Student: What surface does this nanobody cover on its target, a cyclophilin-like domain-containing protein from Thalassospira marina?

The target is MGATVMKVSLLFDDDSVQFALPDNPTARDLLALVPFDVHITDFGQREAIGFLPRPLAVSGPLTKDLSIGDLAYFPKGPYLSVFHNDQRPIIPTSGAIIVGRAICGLKNLAFYDGVSATMMPAVISPKQPSNHRPFAEAV

The starting nanobody is QVQLVESGGGLVQAGGSLRLSCAASGITVSDSIMAWYRQDPGKQRALVARIDDDGETSYDDSVKGRFTISRDNAKNTVHLQMNSLKPEDTAVYYCNALSFGRNGVYWGQGTQVTVSS

Computed backbone of the complex, before any changes:
Amino acid sequence: MGATVMKVSLLFDDDSVQFALPDNPTARDLLALVPFDVHITDFGQREAIGFLPRPLAVSGPLTKDLSIGDLAYFPKGPYLSVFHNDQRPIIPTSGAIIVGRAICGLKNLAFYDGVSATMMPAVISPKQPSNHRPFAEAV
Amino acid sequence: QVQLVESGGGLVQAGGSLRLSCAASGITVSDSIMAWYRQDPGKQRALVARIDDDGETSYDDSVKGRFTISRDNAKNTVHLQMNSLKPEDTAVYYCNALSFGRNGVYWGQGTQVTVSS
């Protein structure tokens, strides 16, 4: 039995995106904030942006090393961003804190701009592998 | 309401210059990340230049040394100075804002730039 993976889901009407959260103070504070409603806006046709109702705890250095599927927290705003396009992301000079990694549903973000969504807790442990590809179901 | 209005586009010969302007209302450009994007028909918008609320700038490699983004906080306006224009720079240019004051992302209507050989 593995450790419980912290997860959140971003829920649109009939679609969702699920993220696995790393164990850092900012990601833990995100988990403490859920559930919350968020307005999702496209930024540059490469990232989905949602402003948060309050700042999250910030710990450690900010990074500009972001990839498709990263859930990034930007303290200036404050906002969350999810990069969903294979083009190089547009990253503010100050950088971001990685607070999640998309594990399914990332492609759904390509279809939403100007919509309301809800970020929800999702406590889903990885299923025990049987004889097939364990842990191979991310993005 | 928030409005971004681009101007200054047009037809220019290769090697020429244009200055685009983006007049903002309903947001404050100095409290925003402001950017210019360009788009060919049927393609995704591509970042051209960006200026942060702290005044730091970045550019797509294809325009470095030729284009300069700047802002005039008193007039609440952002500019793109485009020098040494090439036919490849032909596109619709869009002003874009990520406003920290309004917690939102906004786009202008676009202005056409056409660079002839």

Tutor: It covers a strand surface with exposed aromatic side chains, plus neighbouring loops. CDR3 lies against the target's Phe43, Phe51 and Tyr79, and CDR2 against its Ile90, Pro92 and Thr93. Numbering is sequential along each chain, not an antibody scheme. All structures and outcomes here are computed predictions, not measurements.

Student: The first trial changes Leu98 to Phe in CDR3. What happens?

Tutor: Predicted affinity decreases. Leucine rests against the target's Phe43, Phe51 and Tyr79. The variant has no reliable pose, so contacts cannot explain the loss.

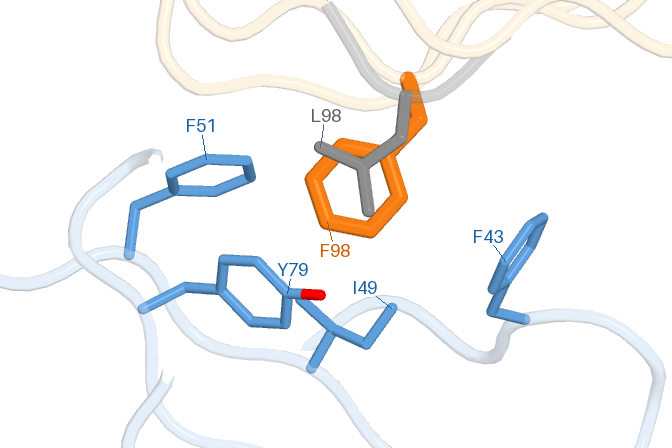
Leu98 to Phe beside target Phe43, Phe51 and Tyr79, with the old side chain gray, the new one orange and target residues blue. Only one of the repeated predictions is pictured each time, with dashes for its possible hydrogen bonds; the text follows the consensus of the predictions, so the two can differ.

Student: What about Asp52 to Asn and Ser58 to Asp in CDR2, with Asn103 to Arg in CDR3?

Tutor: Predicted affinity increases, making this the baseline. Arg103 keeps the contact with target Phe51 and adds a hydrogen bond to the backbone of Leu52. Asn52 gives up its hydrogen bonds to target Thr93, whose backbone now bonds to the binder's Asp53. Position 58 has no lasting contact either way. No single substitution can take the credit.

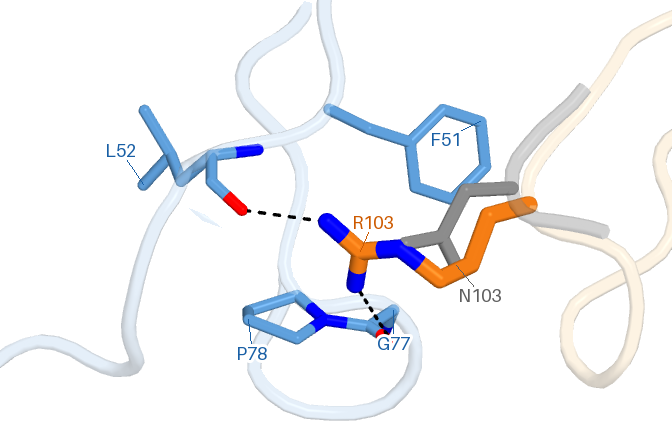
Asn103 to Arg near target Phe51 and Leu52.

Student: And Asn52 to Trp, Arg103 to Trp and Val105 to Thr?

Tutor: Predicted affinity is far lower, with no dependable pose. In the baseline, Val105 in CDR3 touches target Thr41, Phe43 and Ile49. A polar threonine may suit that patch poorly, or the tryptophans may crowd the interface.

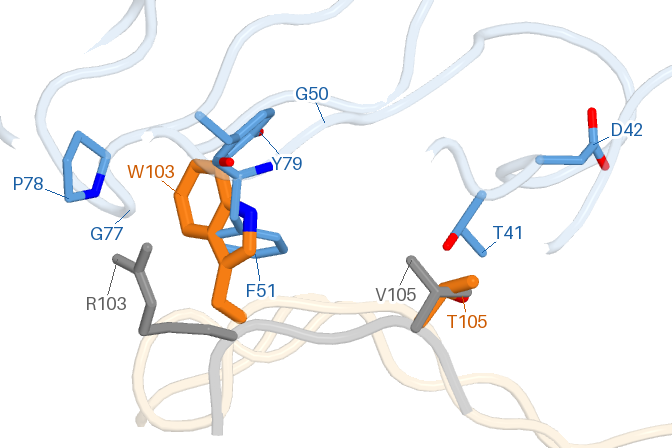
Arg103 to Trp and Val105 to Thr, laid onto the baseline pose near target Thr41, Phe51 and Tyr79.

Student: How does Phe100 to Asp in CDR3 fare?

Tutor: It brings a large decrease in predicted affinity. The ring lies against target Lys76, Tyr79 and Pro92, while aspartate retains only Lys76. The binder's Asp31 also loses its salt bridge to that lysine. Nonpolar coverage seems more useful here than a negative charge.

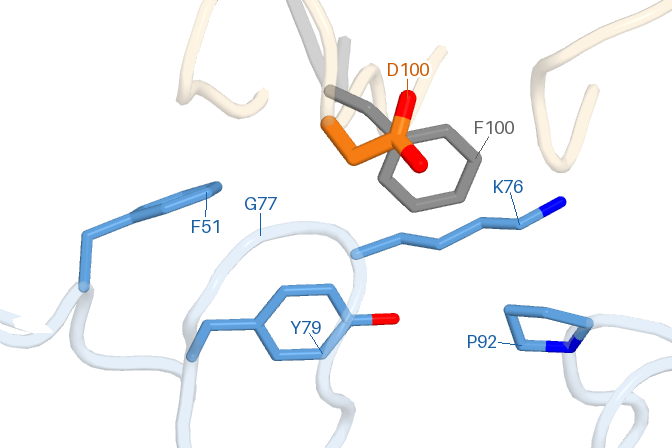
Phe100 to Asp among target Lys76, Tyr79 and Pro92.

Student: What does Asp31 to Glu in CDR1 do?

Tutor: Predicted affinity is essentially unchanged, and the baseline stays. The salt bridge to target Lys76 disappears, while the binder's Arg50 gains a hydrogen bond to the backbone of Ile90. Either these offset each other or the bridge contributes little.

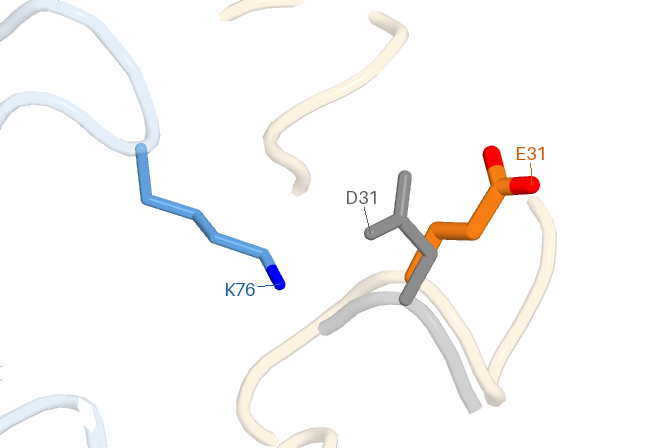
Asp31 to Glu near target Lys76.

Student: And Arg103 to Val?

Tutor: Predicted affinity is lower. Valine still touches target Phe51, but its side chain cannot hydrogen bond to the Leu52 backbone. Arginine probably suits this spot by pairing a long nonpolar stem with a hydrogen-donating tip.

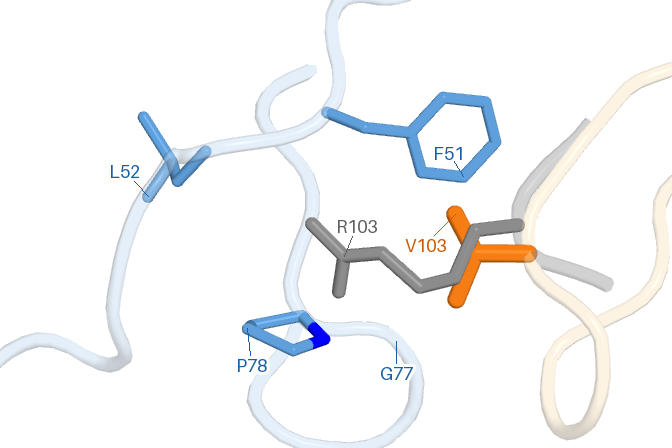
Arg103 to Val beside target Phe51 and Leu52.

Student: What comes of Ser99 to Pro in CDR3?

Tutor: Predicted affinity increases greatly, and this becomes the baseline. Serine only grazes target Phe51, and proline makes no persistent contact. Nearby, however, the binder's Phe100 trades Tyr79 for Gly77, and Gly101 forms a backbone-to-backbone hydrogen bond with Gly77. The binder's Asp53 loses a salt bridge to Lys76 and settles against Thr93. Proline restricts backbone rotation, so it may hold CDR3 in a favorable shape.

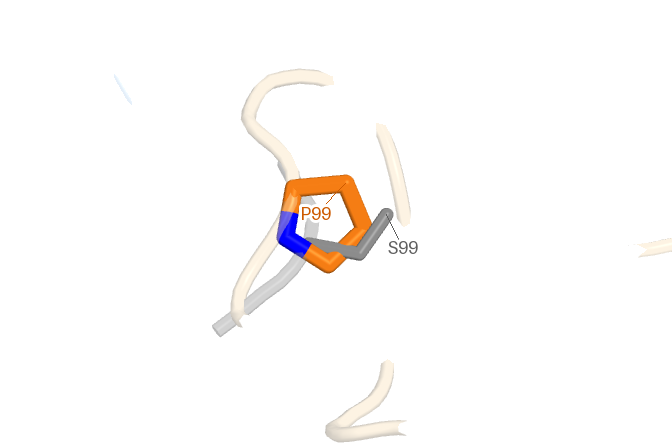
Ser99 to Pro, with no target residue close enough to be drawn.

Student: What about Ile33 to Ala in CDR1, Asp58 to Gly, and Arg102 to Lys in CDR3?

Tutor: Predicted affinity is much lower, and the pose is uncertain. Baseline Ile33 touches target Phe43, Ile90, Ile91 and Pro92, Asp58 touches Ile90, and Arg102 hardly reaches the target. Shortening the first two plausibly removes useful packing.

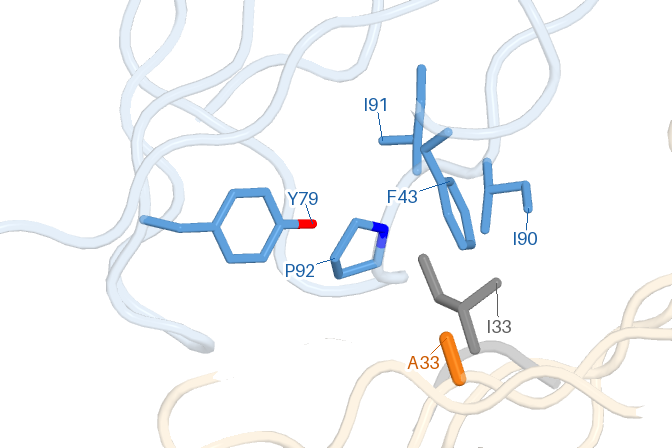
Ile33 to Ala near target Phe43, Ile90, Ile91 and Pro92.

Student: And Glu56 to Asn in CDR2, with Leu98 to Phe and Val105 to Phe?

Tutor: Predicted affinity is higher, so all three enter the baseline. Phe98 keeps leucine's three aromatic partners and adds target Ile49. Phe105 reaches Thr41, Phe43 and Ile49, where valine in the preceding baseline touches only Thr41. Position 56 loses its salt bridge to target Lys64, while the binder's Arg50 gains contact with Phe43 and Arg46. Fuller hydrophobic coverage may explain the gain. Since Phe98 alone lowers predicted affinity in the starting design, its effect may depend on its neighbours.

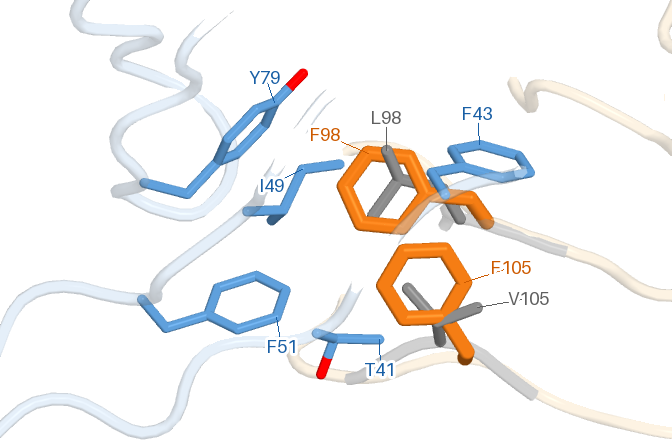
Leu98 to Phe and Val105 to Phe against target Thr41, Phe43, Ile49, Phe51 and Tyr79.

Student: How about Gly101 to Met in CDR3?

Tutor: Predicted affinity decreases sharply. Glycine only brushes target Lys76, whereas methionine lies against it, and the binder's Asp31 regains its salt bridge there. These gains do not explain the result. Perhaps the loop needs a backbone shape that glycine adopts most easily.

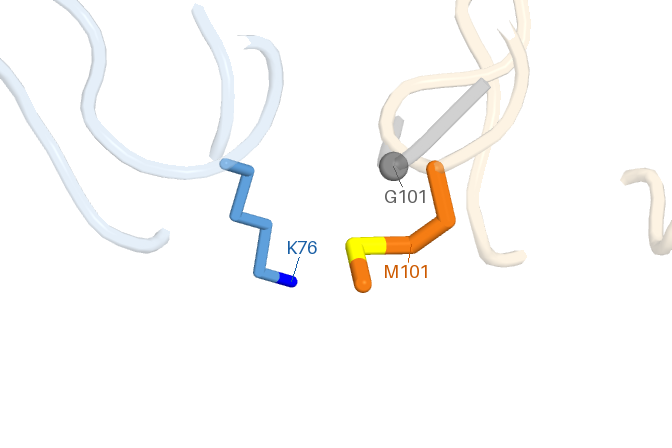
Gly101 to Met beside target Lys76.

Student: What follows from Asn52 to Val, with Asn96 to Asp and Gly101 to Leu in CDR3?

Tutor: A large decrease in predicted affinity follows, without a trustworthy pose. Baseline Asn52 touches target Ile90 and hydrogen bonds to the Ile91 backbone, which valine's side chain cannot do. Asp96 would put charge near target Phe43, and the glycine is again replaced. Any of these could contribute.

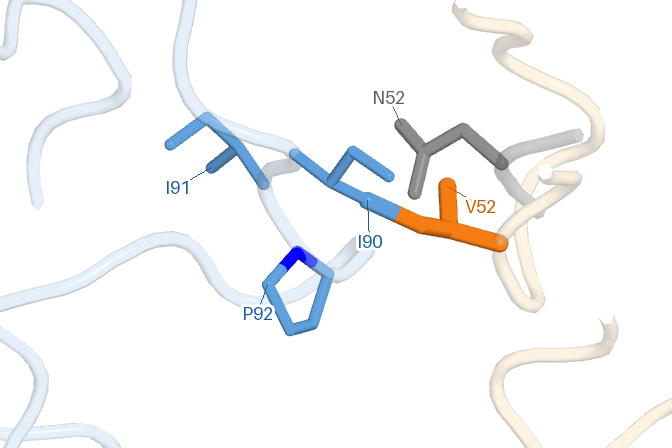
Asn52 to Val near target Ile90, Ile91 and Pro92.

Student: And Arg50 to Asp and Asp53 to Glu in CDR2, with Phe98 to Ser?

Tutor: Predicted affinity is far lower, and no convincing pose emerges. Baseline Arg50 touches target Phe43, Arg46 and Ile90 and forms a salt bridge with Glu47, which aspartate would likely repel. Glu53 may disturb the hydrogen bonds to target Thr93, and serine offers the aromatic patch little to pack against.

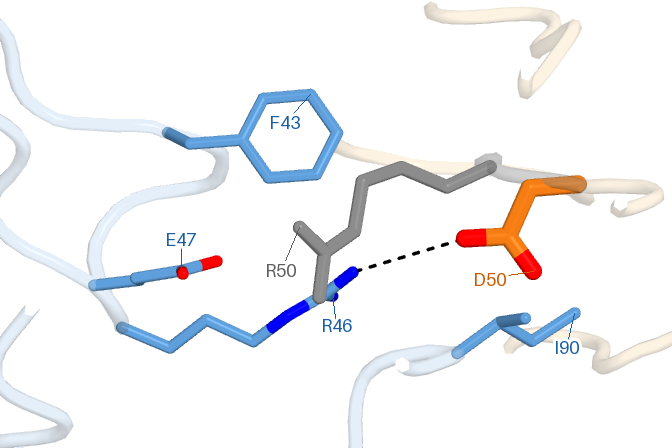
Arg50 to Asp among target Phe43, Arg46, Glu47 and Ile90.

Student: What about Phe98 to Leu, Pro99 to Ser and Arg103 to Gln?

Tutor: Predicted affinity decreases. Leu98 keeps the same partners, though the binder's Phe105 loses Ile49. Gln103 still touches target Phe51 but bonds to the backbone of Pro78 instead of Leu52. The binder's Leu47 and Tyr59 lose their contacts with Arg46. Removing the proline may matter, given its earlier effect, but this trial does not isolate it.

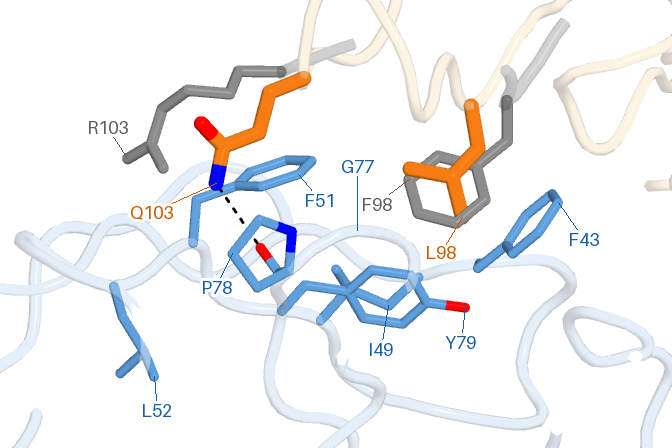
Phe98 to Leu and Arg103 to Gln near target Phe43, Phe51, Leu52 and Pro78.

Student: And Ile33 to Leu, with Arg50 to Gln and Thr57 to Gly in CDR2?

Tutor: The decrease in predicted affinity is large. Leu33 adds target Ile91 and Pro92, and position 57 loses only a glancing contact with Ile90. Gln50 hydrogen bonds to target Arg46 but gives up Phe43 and the Glu47 salt bridge, while the binder's Leu47 and Tyr59 lose Arg46. Those losses may outweigh the gains.

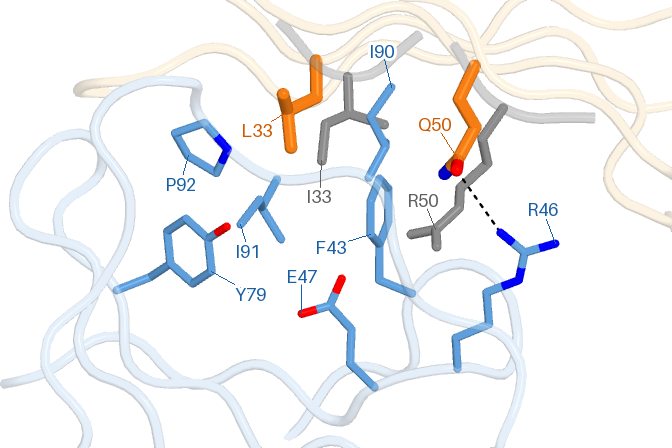
Arg50 to Gln and Ile33 to Leu near target Phe43, Arg46, Glu47 and Pro92.

Student: How do Asp53 to Asn, Tyr59 to His in CDR2, and Asn96 to Asp fare?

Tutor: Predicted affinity is much lower, and the pose is unresolved. Baseline Asp53 hydrogen bonds to both the side chain and backbone of target Thr93, which neutral asparagine may do less well. Tyr59 bonds to Arg46 through its backbone, so histidine's effect is unclear. Asp96 again brings charge near Phe43.

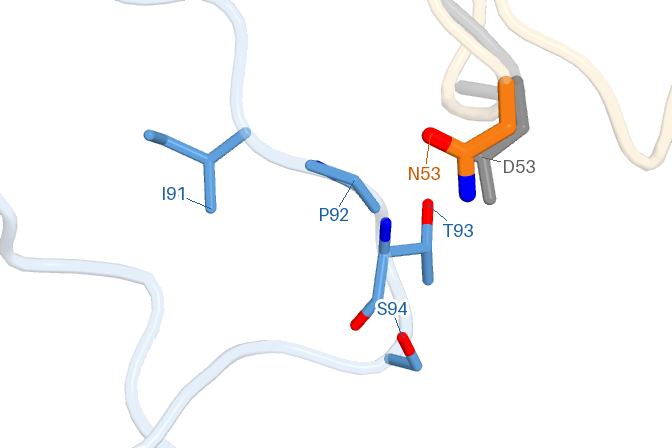
Asp53 to Asn, laid onto the baseline pose near target Pro92 and Thr93.

Student: Which design is best overall?

Tutor: The baseline from the ninth trial, with far higher predicted affinity than the start and a confidently modelled interface. It carries Asn52, Asn56, Asp58, Phe98, Pro99, Arg103 and Phe105.

Its sequence is QVQLVESGGGLVQAGGSLRLSCAASGITVSDSIMAWYRQDPGKQRALVARINDDGNTDYDDSVKGRFTISRDNAKNTVHLQMNSLKPEDTAVYYCNAFPFGRRGFYWGQGTQVTVSS

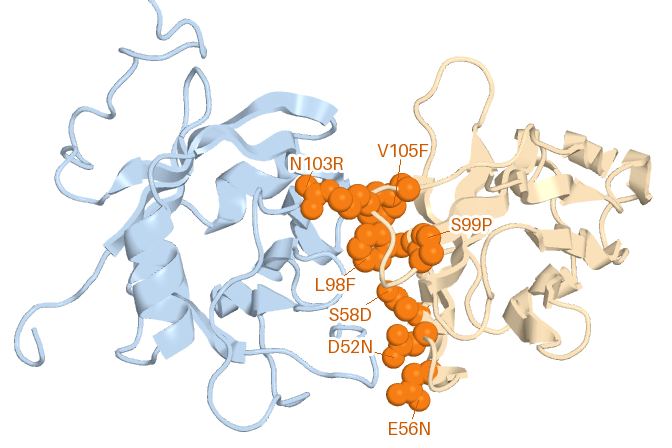
The final complex, with the target pale blue, the binder pale orange and side chains that differ from the start as orange spheres.

Student: What does this target want from a binder?

Tutor: The predictions favor hydrophobic side chains at binder positions 33, 98 and 105, covering the patch around target Phe43, Ile49, Phe51 and Tyr79, with an aromatic ring at 100 against Lys76 and Pro92. They favor Pro99 and Gly101, probably for loop shape, and Arg103 reaching the Leu52 backbone.

In CDR2, the favored design pairs Arg50 with target Glu47 and Asp58 with Arg46, while Asn52 and Asp53 hydrogen bond to Ile91 and Thr93. That evidence is less direct, because those positions change only in groups.

The predictions argue against aspartate at 100, valine at 103 and bulk at 101, and more tentatively against charge at 96 or shrinking the hydrophobic side chains. A salt bridge from position 31 to Lys76 appears dispensable.